Designing a minibinder against a bacterial DUF5615 domain-containing protein

Target, the DUF5615 domain-containing protein: MKILFDEDVPWKLFRWFPHHDVQSVVGREWGGVKNGALLQLIEQEGFDVFLTGDKNMSDQQRLSGRPFAVLVLSAINWPVIRPHVSKRVAAIESSGPGTVTVVECGEFQKRRR

Starting minibinder: SPFVESHVVILRGFLFKRGFKKREIRELQRLLYELAERIGDDDAAFTDAFFEIAEEIEAKGYNAEKAKEVFLKKIAKFN

Predicted starting complex, target first:
């Protein structure tokens, strides 16, 4: 799959996608591009998955019917998400076009941690 | 190759977020390509070397000149 990491996604996550075409918003110099224009770029460039920590992406009805999936990380702190990365890889690999999925990274368990 | 290119794109974003200038990023990008050539078809070794370099730069807060030294030292280990 062709996967785009949003600018808030930790770069270390890349290690878990050795067989995918991984790129990043910052690495493509797309920083500062606003959501609507960014979604068009993602579609035009043929990405299969957009991975982001921007929770504003989780409730976007206009994402339905697009040729790519959006996965929203519930946390972007590397120590928080690292223990759950293998589950997140499976969610990414099983994602379908036009879907928006929130990937839980333990954020709702903060009452003790 | 798409495999190497993914590492190059991730490196660019990593360096840019740490304040490296575009010229400095291009120089280090060339060194990453040279590392890939020296290592050859061993994808695991290339990825390991990439992360060792990037993690050292991050942990030490290296500037462009020190980062270049880390790349050159790693490259010298492969014939």
């Amino acid at each position: 799959m062709k996967i785009l990491f949003d600018e808030d996604v930790p770069w270390k996550l890349f290690r878990w996608f050795p067989h995918h075409d991984v790129q990043s918003v910052v690495g493509r110099e797309w920083g500062g591009v606003k959501n609507g224009a960014l979604l068009q770029l993602i579609e035009q460039e043929g990405f299969d998955v957009f991975l982001t920590g921007d929770k504003n992406m989780s409730d976007q009805q206009r994402l339905s019917g697009r040729p790519f999936a959006v996965l929203v990380l519930s946390a972007i702190n590397w120590p928080v998400i690292r223990p759950h990365v293998s589950k997140r890889v499976a969610a990414i690999e099983s994602s379908g076009p036009g879907t928006v999925t929130v990937v839980e990274c333990g954020e709702f368990q903060k009452r003790r941690r | 190759s798409p495999f190497v290119e993914s590492h190059v794109v991730i490196l660019r974003g990593f360096l840019f977020k740490r304040g490296f200038k575009k010229r400095e990023i291009r120089e280090l990008q060339r060194l990453l390509y040279e590392l890939a050539e020296r290592i050859g078809d061993d994808d695991a070794a290339f990825t390991d070397a990439f992360f060792e370099i990037a993690e050292e730069i991050e942990a030490k807060g290296y500037n462009a000149e020190k980062a270049k030294e880390v790349f050159l030292k790693k490259i010298a280990k492969f014939n």

All structures and binding outcomes here were predicted by computer modelling, and none was measured.

1. F50R+A54I was predicted to impair binding severely, so the starting design remained the incumbent, the best so far. In the binder's third helix, F50 had rested against target F14 and A54 against target W11. The variant could not be placed reliably on the target. A charge beside an aromatic ring could be costly, as could a branched side chain in a tight space, but the two effects were not separated.

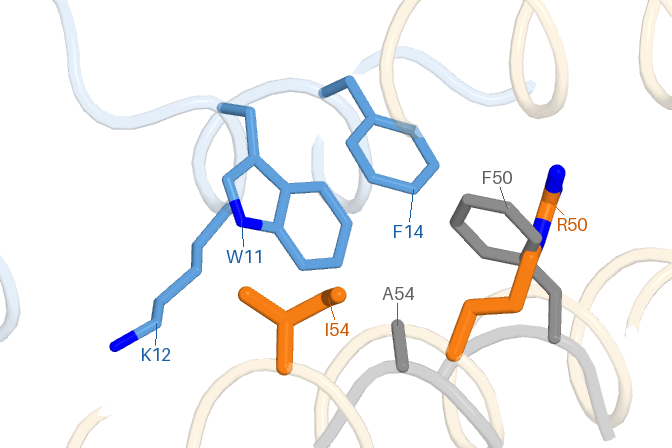
F50R+A54I near target W11, K12 and F14, with old side chains in gray, new ones in orange and target residues in blue. Throughout, dashed lines are the polar contacts of just the one model drawn; some don't hold up in repeat predictions, and the text doesn't count them.

2. I10N+A54L was predicted to diminish binding greatly and was dropped. Binder I10, in the first helix, had lain against target W11 and F14, while binder A54 also met W11. Modelling gave no trustworthy complex. A polar asparagine may have suited this aromatic patch poorly, though it was not tested alone.

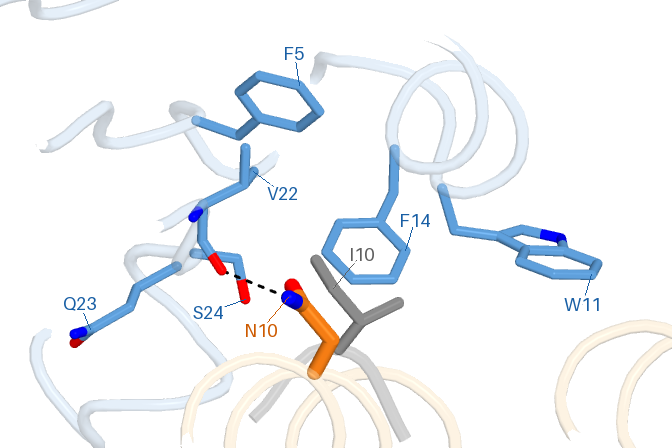
I10N with surrounding target residues, including W11, F14 and V22.

3. With F16Y+T47L, predicted binding was again heavily impaired, and the incumbent stayed. Binder F16, in the first helix, had contacted target V26, whereas binder T47, in the third, only grazed target R15. With no dependable model of the variant's interface, neither the added hydroxyl nor the leucine could be singled out.

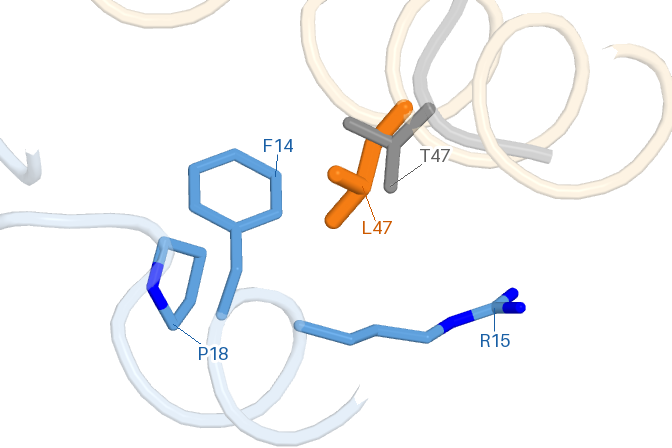
T47L alongside target F14, R15 and P18.

4. K22R+E58Q left predicted binding about the same and was not kept. In the binder's second helix, R22 formed a salt bridge with target E29, which the lysine had only brushed. In the third, Q58 kept the hydrogen bond and packing with target W11 but, being neutral, lost the salt bridge to target K12. Binder V9 and F16 also gained contacts with target R28 and E29, respectively. The gains and the loss may have cancelled.

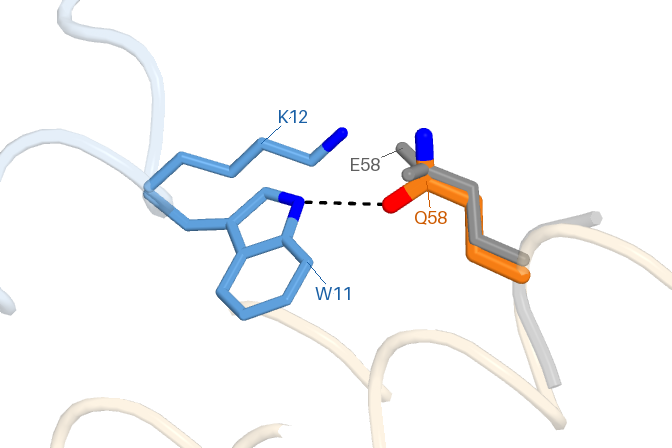
E58Q beside target W11 and K12.

5. K17Q+A54L was predicted to improve binding and became the incumbent. Like the lysine before it, Q17 in the binder's first helix hydrogen-bonded to the backbone of target E7 and touched target V26. Binder L54 still met target W11, and new contacts joined binder V9 to target S24 and binder F51 to target K12. Leucine may have covered the tryptophan more fully, or glutamine may have supplied the hydrogen bond without burying a charge. Neither was isolated, but the tolerance of L54 here cast suspicion on I10N in variant 2.

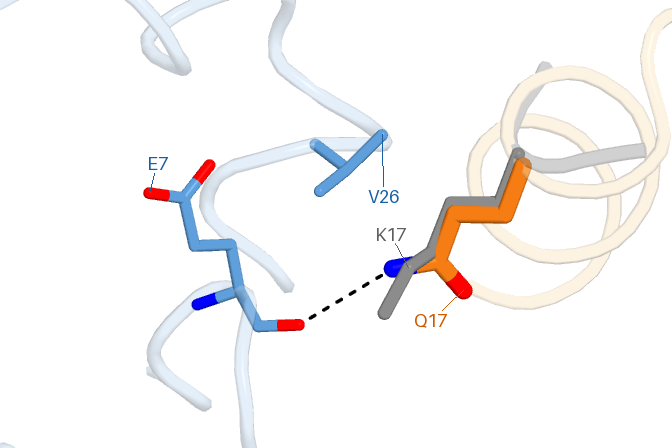
K17Q with target E7 and V26.

6. F16L+F51L was predicted to diminish binding relative to the new incumbent and was set aside. Binder residue 16 moved from target V26 to E29. In the binder's third helix, F51 had spanned target W11, K12, F14 and R15, but leucine reached only W11 and R15. Binder I10 also lost target W11, and binder V9 lost target S24. The smaller side chain at 51 plausibly loosened the aromatic cluster.

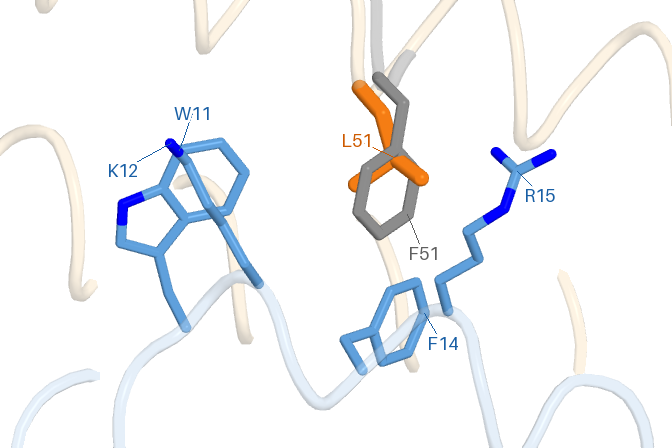
F51L among target W11, K12, F14 and R15.

7. The single change D48T impaired predicted binding and was rejected. D48, in the binder's third helix, had formed a salt bridge with target R15, which the uncharged threonine scarcely reached. Binder S6 also lost a hydrogen bond to target D21, and binder V9 its contact with target S24. The charge pair therefore appeared useful.

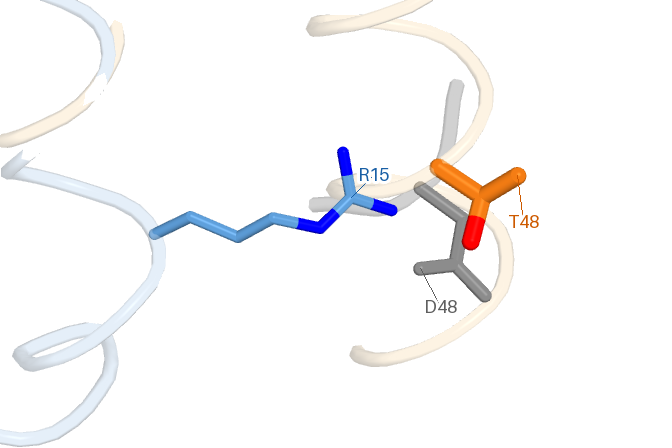
D48T next to target R15.

8. S6Y+F51W was predicted to diminish binding sharply, leaving the incumbent in place. S6, in the binder's first helix, had nestled against target F14 and V22, hydrogen-bonding to target D21 and the V22 backbone. Binder F51 had covered the patch around target W11 and F14. No credible bound arrangement emerged. Both replacements were bulkier, so either may have crowded the interface.

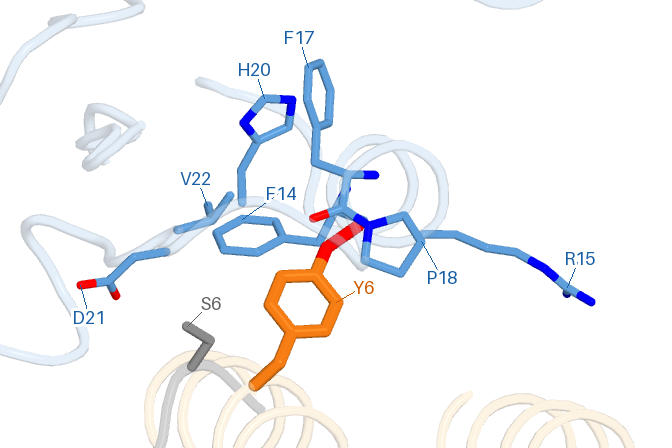
S6Y amid target residues including F14, H20, D21 and V22.

9. R12A was predicted to impair binding and was not carried forward. From the binder's first helix, R12 had touched target G27 and hydrogen-bonded to its backbone. Alanine made no lasting contact, and the bond between binder S6 and target D21 also disappeared. Arginine's reach and hydrogen-bond donors probably mattered, since a methyl group offers neither.

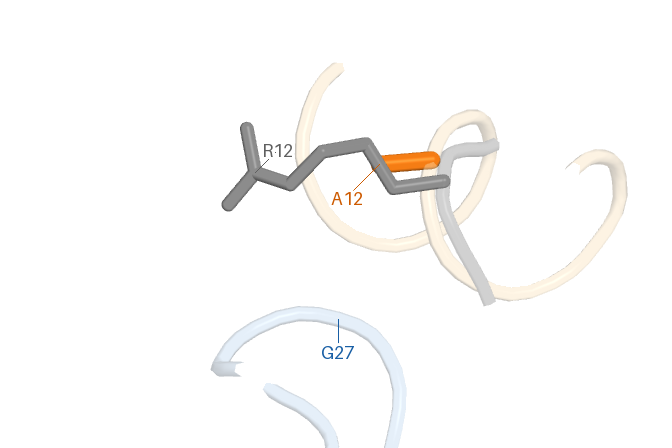
R12A near target G27.

10. Predicted binding was greatly diminished by F3L+E55D, and the variant was discarded. F3, in the binder's first helix, had only skimmed target P18, while E55, in the third, had lain against target W11. The variant's placement was too uncertain to interpret. Aspartate's shorter chain may have offered the tryptophan less nonpolar surface, though F3L could also have contributed.

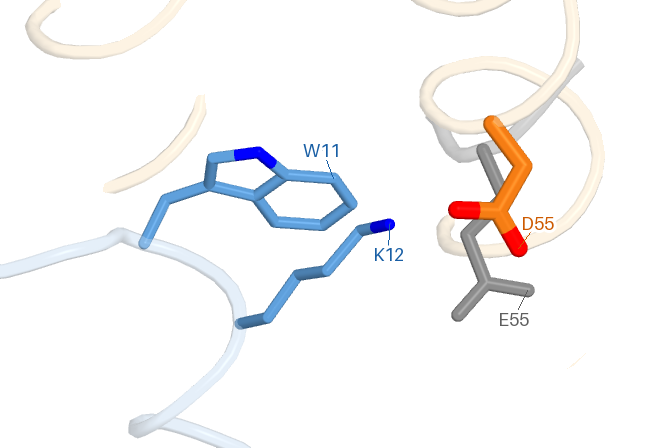
E55D beside target W11 and K12.

11. K22E was predicted to impair binding, so the incumbent held. Binder K22 had made only marginal contact with target E29, and the glutamate had no stable partner. Binder R12 lost its hold on target G27, and binder S6 its packing against target V22. Repulsion from the acidic E29 may have shifted the binder, which would fit the tolerance of a positive arginine in variant 4.

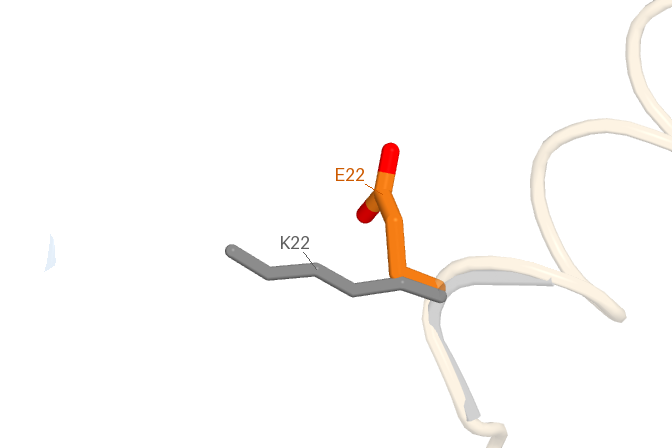
K22E with the old binder overlaid on the new pose and no target residue near enough to draw.

12. F16L alone was predicted to boost binding and joined K17Q+A54L in the incumbent. Binder L16 rested against target V26 as the phenylalanine had, while binder V9 lost target S24. These contacts did not explain the gain, although leucine may have fitted the valine more comfortably. Because variant 6 came from the same incumbent, its setback could now be attributed to F51L, at least in combination with L16.

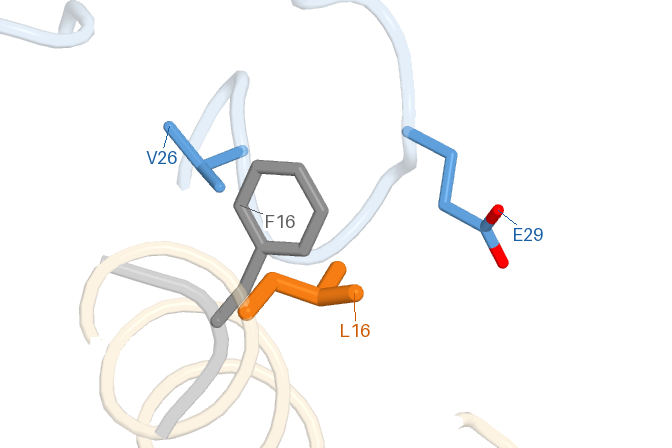
F16L with target V26 and E29.

13. Q17G+F51M was predicted to impair binding strongly and was dropped. Glycine at binder position 17 gave up both the hydrogen bond to the target E7 backbone and the contact with target V26. Binder M51, like leucine earlier, kept target W11 and R15 but lost K12 and F14, and binder I10 again parted from W11. Both sites probably suffered, and glycine may also have destabilized the helix.

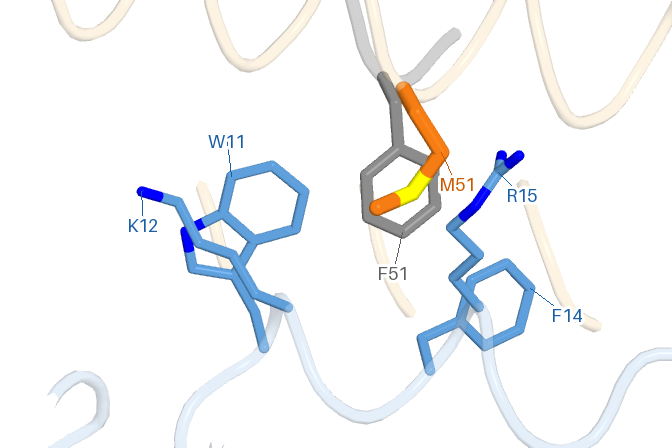
F51M among target W11, K12, F14 and R15.

14. Q17M+L54I diminished predicted binding by a large margin, and the incumbent was retained. Binder Q17 had engaged target E7 and V26, and binder L54 target W11, but the variant yielded no reliable complex. Methionine cannot donate glutamine's side-chain hydrogen bond, and isoleucine branches closer to the backbone than leucine. I54 had also appeared in variant 1, which was suggestive, but it was never tested alone.

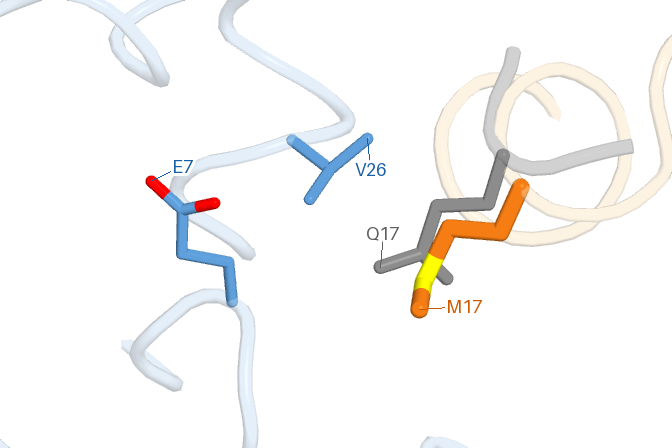
Q17M near target E7 and V26.

15. P2I+V9N was predicted to improve binding, and both changes entered the incumbent. At the start of the binder's first helix, I2 reached target D21, where proline had made no persistent contact. Binder N9 kept valine's contact with target Q23 but not G27, and binder S6 traded its hydrogen bond to target D21 for one to the target H20 backbone. The added packing or a polar neighbor for Q23 may have helped, and the credit could not be divided.

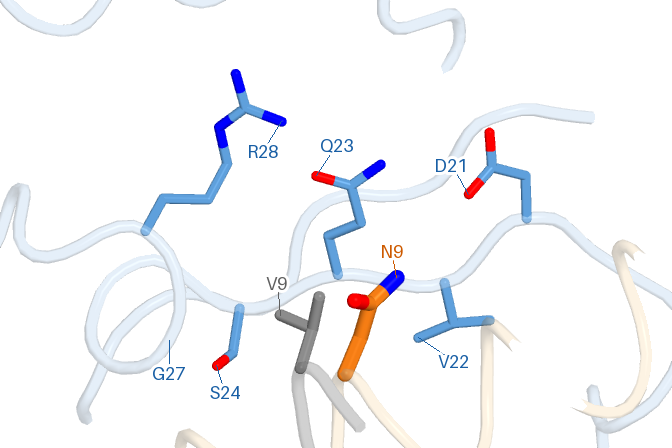
V9N with target residues including Q23, S24 and G27.

16. K22Q made no appreciable difference to predicted binding and was not adopted. In this incumbent, binder K22 formed a salt bridge with target E29, whereas glutamine only brushed it. Taken with variants 4 and 11, this suggested that avoiding a negative charge here mattered more than making the bridge.

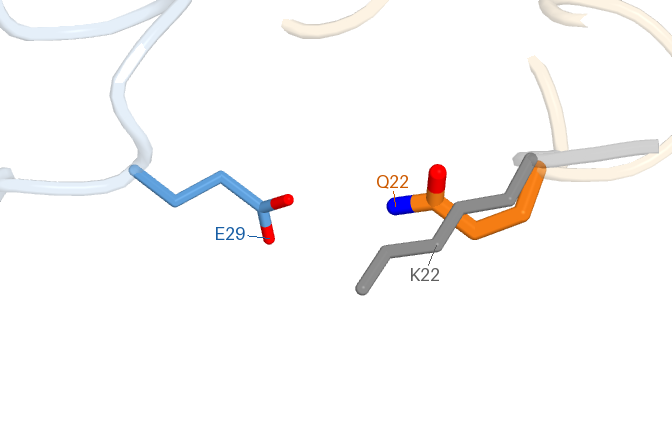
K22Q next to target E29.

The best design overall carried P2I+V9N+F16L+K17Q+A54L. Together these changes were predicted to improve binding greatly over the start, and the interface was modelled with confidence.

Final minibinder: SIFVESHVNILRGFLLQRGFKKREIRELQRLLYELAERIGDDDAAFTDAFFEILEEIEAKGYNAEKAKEVFLKKIAKFN

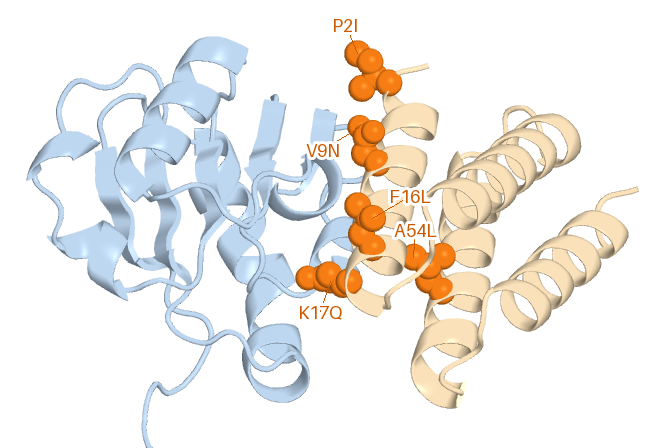
The whole final complex, with the target in pale blue, the binder in pale orange and side chains that differ from the start as orange spheres.

The predictions favored a binder whose first and third helices covered target W11 and F14 with nonpolar side chains: I10, F50, F51 and L54, supported by binder H7, F14, E55 and E58. Phenylalanine was preferred at binder position 51, where every variant with leucine, methionine or tryptophan fared worse. Against target V26, by contrast, leucine outperformed phenylalanine at binder position 16.

Around that core, the models favored polar side chains able to reach the target backbone: a small serine at binder position 6, arginine at 12 and glutamine at 17. They also favored an acidic binder residue 48 opposite target R15, a positive or neutral residue 22 near target E29, and the binder pair I2 and N9 beside target D21 and Q23.

The clearest things to avoid in the binder were trimming R12, removing the charge of D48 and placing an acid at 22. On the weaker evidence of paired changes, the predictions also argued against polar or charged residues at 10 and 50, bulk at 6, isoleucine at 54, a shorter acid at 55 and loss of the hydrogen-bond donor at 17.